# Editing a minibinder against Stage V sporulation protein S

The target is the bacterial Stage V sporulation protein S.

Target sequence: MTILKVASDSKPASVAGALLAALEKEDEVALQAIGAGAVNQAIKAIASARNFITSDEVDLITIPAFVDVEIDGENRTAMRLIVETREKEQSIEEDVELEKVEEDTKEPDNLEII

Starting binder, our first baseline: SSEEEAEYERYFEEALRLAQRVAKLRRERGEDDDDDDDEEEFKVEGYVAFILQSAKNGGAKGASKLISKDQLKAFIEFFKKYLEKQ

Predicted complex (target, then binder):
């Protein structure tokens, strides 16, 4: 499994391109990030990669996981974002349900979340 | 069909040629790394990275699993306009 290391100064667009190219050969690719800034860039990269995909048959999912790494005698916790391709199902969602939900939820006394 | 595959490959090679020219231009310009808020610069960086890396990995066949022929045409047009502005 290819692991792309993402830093807080990484460019999300460049990481997205590399991520997609790696997914051409592998079923799973991981982005590894240490710290909030790097995690932010990694998430942006995944979102951008989804925007680059125009196939009606393919989308991306990500599964976040913590991993412990050792960097020069220091134990750090990294976020490993495992990215996989998945088959898109038929695209039927036309945001109609959002219109209907907004219509009825004005009374917050014991509202259940839908 | 092998005809559609051949056509896709032609578009991919054109996109690759243009991506290489864009990458060269950006290296010579010193590439504005601080322009992440510029939508055009954001897109060009991603598109170039994808095409160049894809050529080394799966080539046109691999790219066709993720990017349609119409998107390749859009990349080509985008790269052409980007180069004309420079």
């Amino acid at each position: 499994m290819t692991i792309l290391k993402v830093a807080s100064d990484s460019k999300p667009a460049s990481v997205a391109g590399a991520l997609l190219a790696a997914l051409e050969k592998e079923d799973e690719v991981a982005l590894q990030a240490i710290g909030a800034g790097a995690v932010n860039q990694a998430i942006k990269a995944i979102a951008s990669a989804r925007n680059f995909i125009t196939s009606d048959e393919v989308d991306l999912i990500t599964i976040p996981a913590f991993v412990d790494v050792e960097i020069d005698g220091e134990n750090r916790t990294a976020m490993r974002l495992i990215v996989e391709t998945r088959e898109k199902e038929q695209s039927i969602e036309e945001d109609v349900e959002l219109e209907k939900v907004e219509e009825d939820t004005k009374e917050p006394d014991n509202l259940e979340i839908i | 069909s092998s005809e559609e595959e051949a056509e896709y490959e032609r578009y991919f090679e054109e996109a690759l040629r243009l991506a290489q020219r864009v990458a060269k231009l950006r290296r010579e310009r010193g590439e504005d790394d601080d322009d992440d808020d510029d939508e055009e610069e954001f897109k060009v960086e991603g598109y170039v990275a994808f095409i160049l890396q894809s050529a080394k990995n799966g080539g046109a066949k691999g790219a066709s699993k993720l990017i349609s022929k119409d998107q390749l045409k859009a990349f080509i047009e985008f790269f052409k306009k980007y180069l004309e502005k420079q």

Every structure and outcome here comes from a model's prediction rather than from an experiment.

## 1. N57E + I67A + Q71I

Binder N57, on helix 2, hydrogen-bonds to the backbone of target A21 and rests against target K25. Loop residue I67 grazes target F52, I53 and T54, while Q71, on helix 4, leans on that same threonine.

The mutant is predicted to be deleterious. It has no reliable docked position, so any reason is an inference: glutamate cannot donate asparagine's hydrogen bond, and it brings negative charge near target E24.

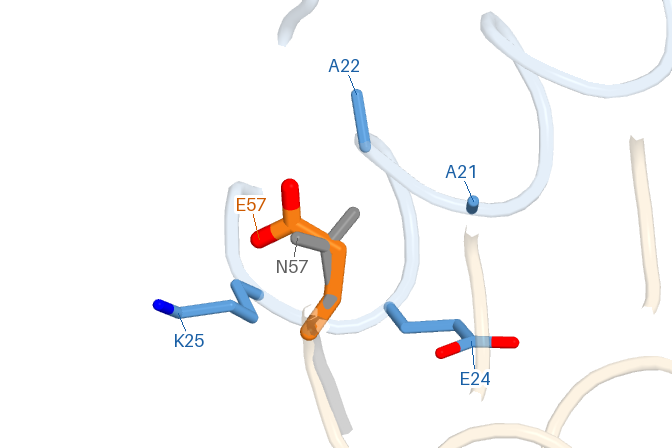
N57E laid onto the baseline pose, with the old side chain gray, the new one orange, and target A21, A22, E24 and K25 blue. In every panel, a dashed line is a polar contact in that particular model; only those that persist from model to model count as bonds in the text.

## 2. E45D + G58Y + G62R

Binder E45, on helix 2, forms a salt bridge with target K11 and touches target A13 and S14. The backbone of binder G58 hydrogen-bonds to target E24, which G62 brushes from helix 3.

These edits are expected to hurt. The binder's placement becomes uncertain, perhaps because two bulky replacements for glycine crowd target E24.

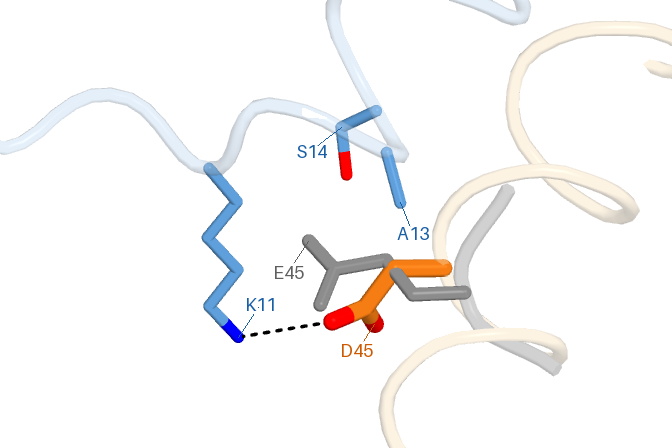
E45D beside target K11, A13 and S14.

## 3. G46P + L66I + Q71I

On helix 2, binder G46 lies just within reach of target A13, S14, G17 and F52. Binder L66, on helix 3, sits against target L20, and Q71 against target T54.

The mutant is predicted to bind more weakly, and no clear complex emerges. Proline is a plausible culprit, since it lacks the backbone hydrogen that helps hold a helix together.

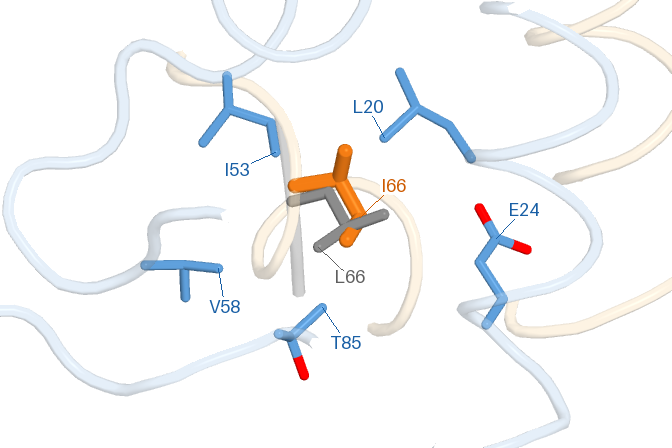
L66I with target L20, E24, I53, V58 and T85.

## 4. G46Y + K65M

Both binder residues make only glancing contact: G46 around target A13 and G17, and K65, on helix 3, with target E24, S55 and V58.

The pair is predicted to be neutral, so the baseline stays. Y46 lies across target A13, A16, G17, L20 and F52, and binder L66 gains backbone hydrogen bonding to target T54. Losses may offset this, as binder F42 leaves target P12 and binder E45 leaves target A13 and S14.

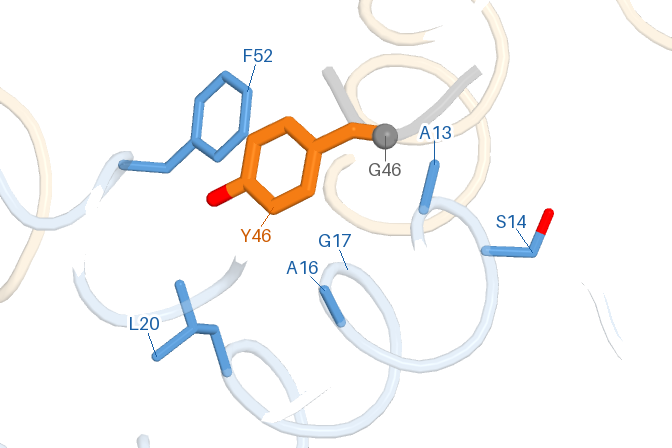
G46Y among target A13, S14, A16, G17, L20 and F52.

## 5. E45V + L66V

Valine replaces both the binder's salt-bridge partner for target K11 and its leucine against target L20.

Weaker binding is predicted, with no dependable pose to inspect. Valine has a short reach and favors helices less than either original residue, which could matter at both sites.

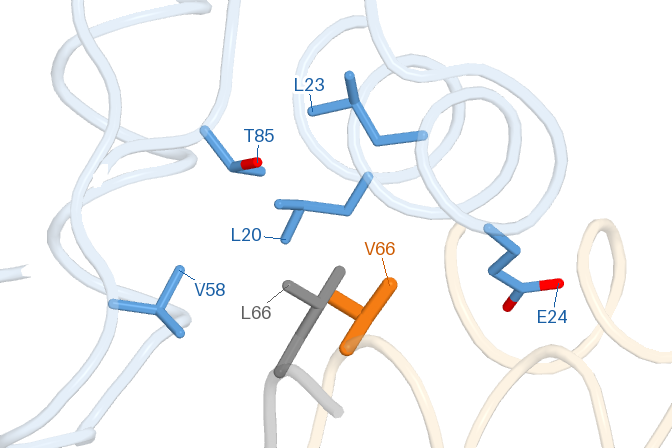
L66V facing target L20, L23, E24, V58 and T85.

## 6. A49L + N57R

The small binder A49, on helix 2, rests on target S14, while N57 meets target A21 and K25.

Enlarging both is expected to hurt, and the model cannot settle on a bound arrangement. Leucine may be too big for the gap between the helices, and target K25 may repel arginine.

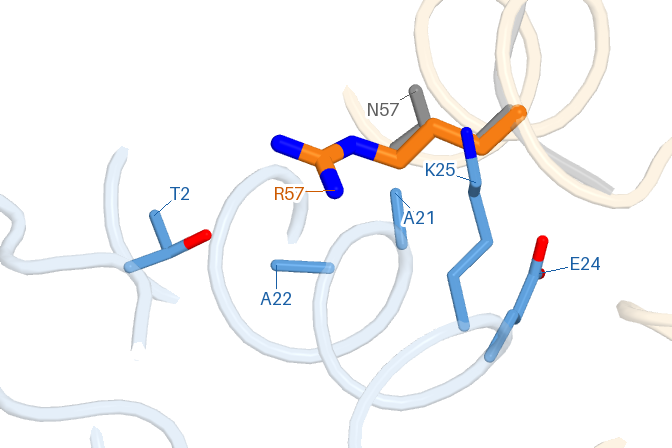
N57R overlaid on the baseline pose, with target T2, A21, A22, E24 and K25.

## 7. E45R + N57A

One edit reverses the binder charge paired with target K11. The other removes the amide that bonds to the backbone of target A21.

Predicted binding is about the same, and neither edit is kept. R45 still touches target K11, A13 and S14 despite the like charge, and A57 keeps contact with target K25. This suggests that neither the salt bridge nor the hydrogen bond is essential.

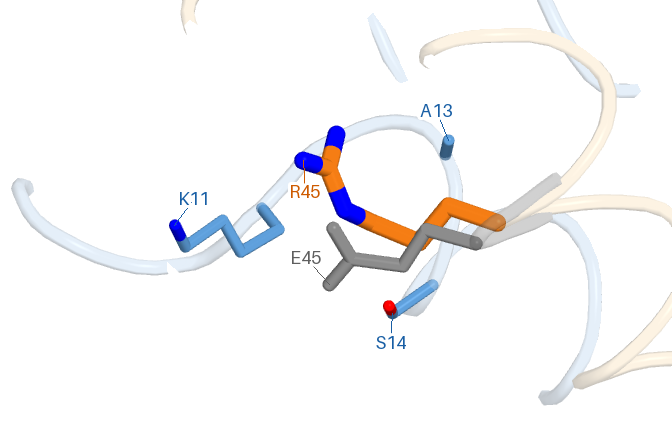
E45R next to target K11, A13 and S14.

## 8. A63G + L66D

On binder helix 3, A63 skims target E24 and L66 presses against target L20.

This combination is predicted to be deleterious. No trustworthy interface remains, plausibly because aspartate is costly to bury against a hydrophobic surface and glycine loosens the helix.

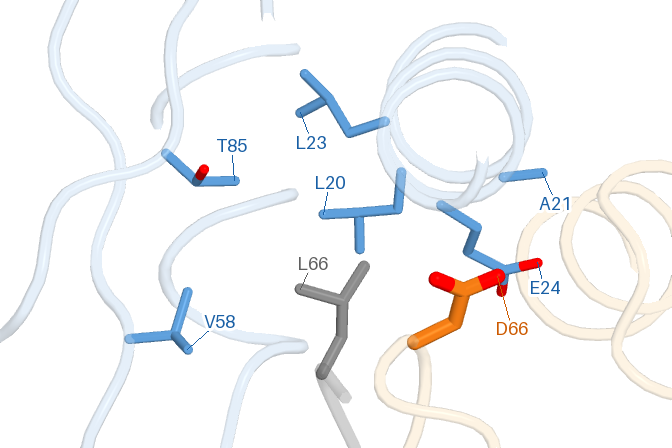
L66D placed on the baseline pose, with target L20, A21, L23, E24, V58 and T85.

## 9. F50D + A63S

The ring of binder F50, on helix 2, covers target G17, L20 and A21. Binder A63 only just reaches target E24.

The edits are expected to hurt, and the docking becomes ambiguous. The target's glycine and alanine offer a shallow, nonpolar surface that probably suits a ring much better than a short, charged side chain.

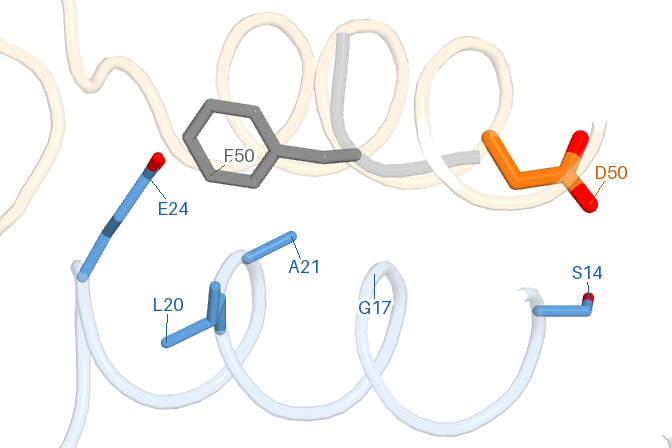
F50D superimposed on the baseline pose, with target S14, G17, L20, A21 and E24.

## 10. F50P + S54L

The binder again loses its ring over target G17, L20 and A21, this time along with the S54 hydroxyl that bonds to target E24.

The mutant is predicted to bind more weakly and lacks a well-defined pose. Proline probably distorts helix 2, and leucine's side chain cannot supply the hydrogen bond.

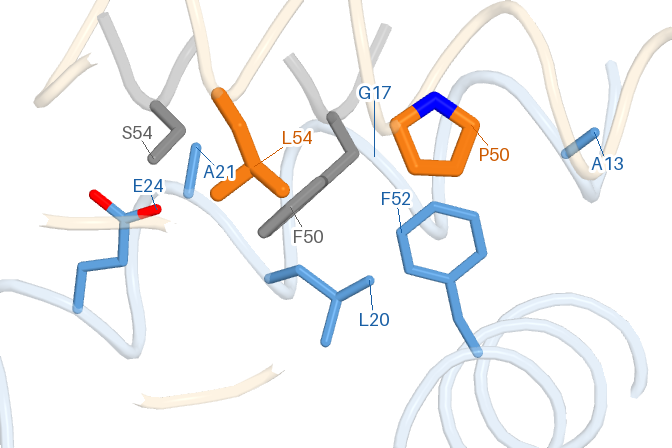
F50P + S54L with target A13, G17, L20, A21, E24 and F52.

## 11. Q53M + K69L

Binder Q53, on helix 2, lightly touches target A18 and A21. Binder K69, on helix 4, has no lasting contact.

The predicted effect is neutral, leaving the baseline in place. M53 settles against target A18, but that small nonpolar contact seems to add little.

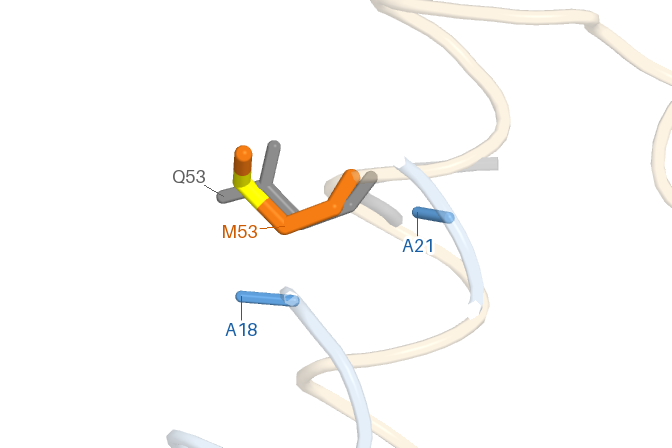
Q53M near target A18 and A21.

## 12. E45W + N57Y + G58Y

Large aromatics replace binder E45, which pairs with target K11, and binder N57 and G58, which hydrogen-bond to target A21 and E24 respectively.

Together they are predicted to be deleterious. The model finds no convincing fit, possibly because adjacent tyrosines crowd the target helix around E24 and K25.

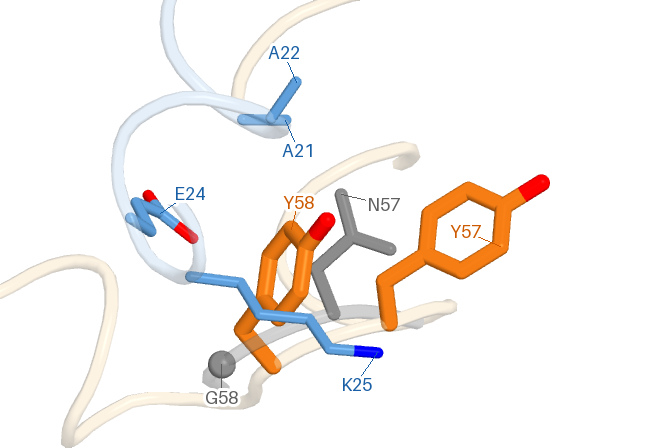
N57Y + G58Y alongside target A21, A22, E24 and K25.

## 13. I67F + Q71N

Binder I67 skims target F52, I53 and T54, and binder Q71 rests on the last of these.

The edits are expected to make little difference and are not carried forward. F67 sits more fully against target F52 and I53, and binder F50, A63 and K65 gain contacts with target E24. N71 hydrogen-bonds to target T54 as binder S68 loses its side-chain bond there. That may be an even trade, but the contacts don't explain why the other gains bring nothing.

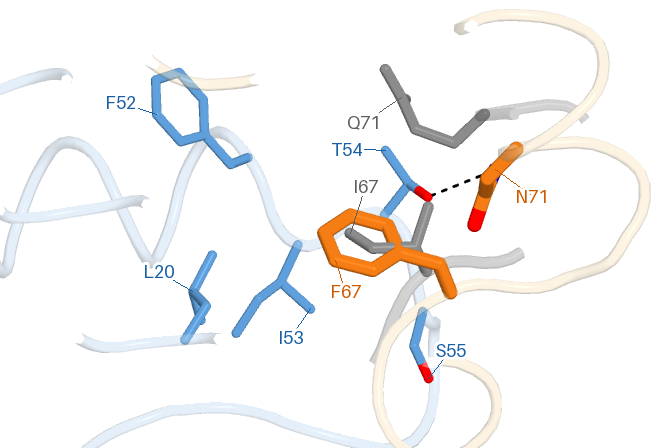
I67F + Q71N with target L20, F52, I53, T54 and S55.

## 14. E45K + G58A + L66F

In the baseline, binder E45 pairs with target K11, G58 bonds through its backbone to target E24, and L66 lies against target L20.

This mutant is predicted to be neutral, so the baseline holds. F66 reaches target L20, L23, E24, I53, V58 and T85, and its backbone hydrogen-bonds to that of target T54 and S55. Meanwhile K45 touches only target K11, and A58 trades the bond to target E24 for contact with target K25. Those losses may cancel a gain from the ring.

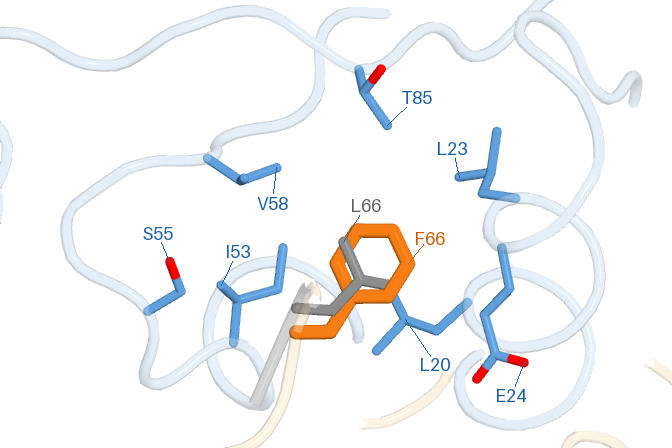
L66F with target L20, L23, E24, I53, S55, V58 and T85.

## 15. N57A + L66F

Two earlier edits now meet. Binder N57 bonds to target A21 and touches target K25, while L66 leans on target L20.

The mutant is predicted to bind far more tightly and becomes the baseline. F66 again fills the largely hydrophobic pocket around target L20, L23, I53, V58 and T85, with backbone bonds to target T54 and S55. A57 nestles against target A21 and K25, and the backbone of binder A63 bonds to target E24.

The ring probably anchors helix 3, while alanine may let helix 2 sit snugly. Each edit has also appeared in a neutral mutant, so the credit belongs to the pair.

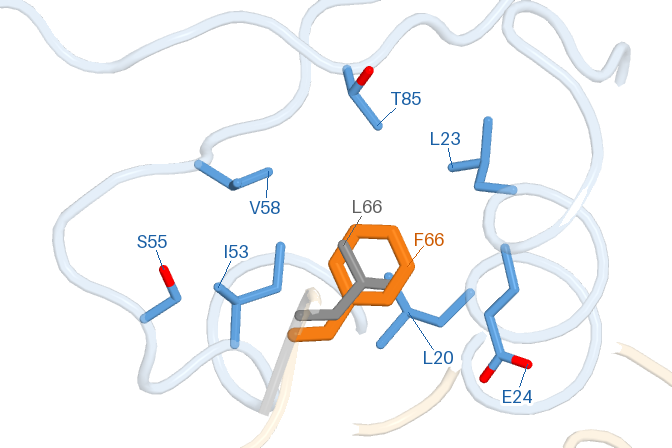
L66F in this mutant, with target L20, L23, E24, I53, S55, V58 and T85.

## 16. E45R + A49T

In the new baseline, binder E45 touches target K11, A13 and S14 without a salt bridge. Binder A49 contacts target S14.

The pair is predicted to be beneficial, and both edits are carried forward. T49 spans target S14, G17 and A18, while R45 keeps glutamate's contacts despite the nearby positive charge. Threonine's modest extra bulk may fill a gap against the target helix, though its effect cannot be separated from arginine's.

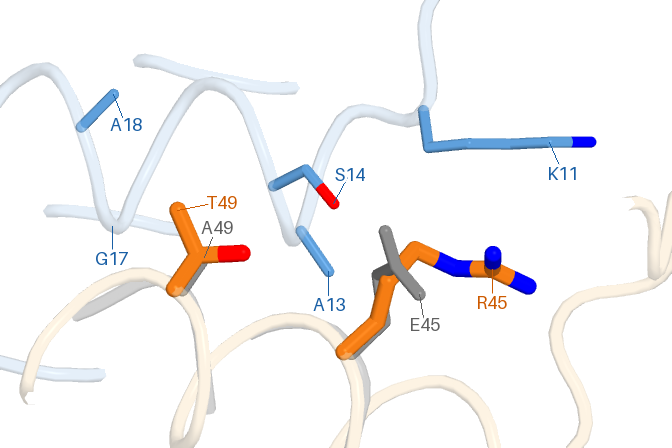
E45R + A49T beside target K11, A13, S14, G17 and A18.

## 17. D38S + Q71A + I76V

Binder Q71 rests on target T54. Neither D38, in a binder loop, nor I76, on helix 4, touches the target consistently.

These edits are expected to help, and all three join the baseline. A71 still meets target T54, S38 and V76 make no stable contact, and binder R45 slips off target A13 and S14. The contacts don't explain the gain, which might arise within the binder's own fold.

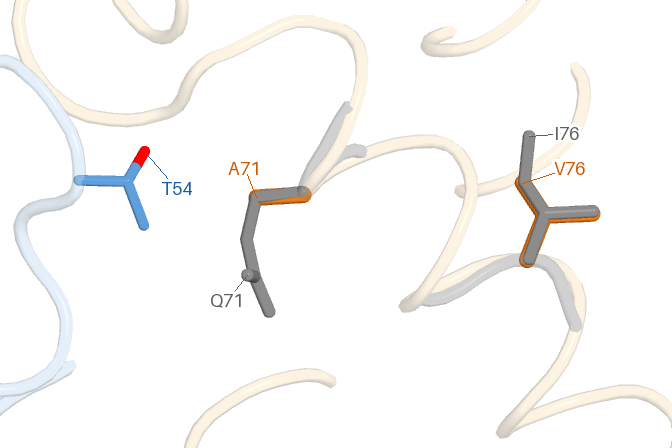
Q71A + I76V with target T54.

## The final design

The best design carries D38S + E45R + A49T + N57A + L66F + Q71A + I76V. It is predicted to bind far more tightly than the start, with a confidently modelled interface.

Final sequence: SSEEEAEYERYFEEALRLAQRVAKLRRERGEDDDDDDSEEEFKVRGYVTFILQSAKAGGAKGASKFISKDALKAFVEFFKKYLEKQ

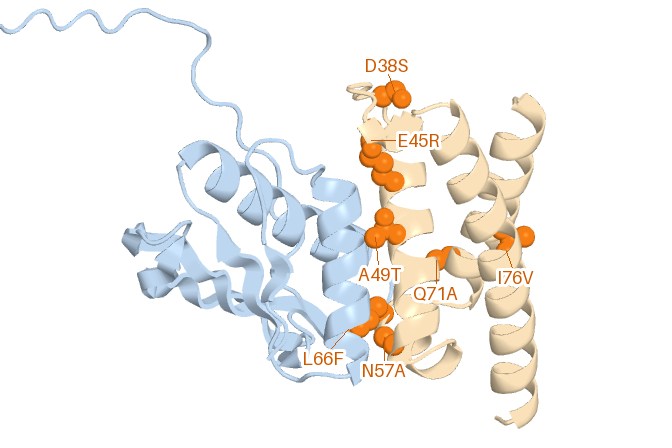
The whole final complex, with the target pale blue, the binder pale orange and side chains that differ from the start as orange spheres.

## What this target wants

The predictions favor phenylalanine at binder position 66, in the pocket around target L20, L23, I53 and V58, together with a small alanine at binder position 57 against target K25. Along the target helix from A13 to L20, they favor keeping the binder's aromatic F42 and F50, with a compact residue such as threonine at binder position 49.

Hydrogen bonds frame this packing. Target E24 engages binder S54 and K65 and the backbones of binder G58 and A63, while target T54 engages binder S68 and the F66 backbone. A salt bridge to target K11 appears optional, since binder position 45 accepts arginine, and alanine suffices at binder position 71.

Because every mutant combines edits, the warnings are inferences. On the binder, the predictions disfavor aspartate at 50 or 66, isoleucine or valine at 66, proline in helix 2, and large side chains at 57 and 58. Extra contacts alone, as with Y46, M53 or F67, are no assurance of tighter predicted binding.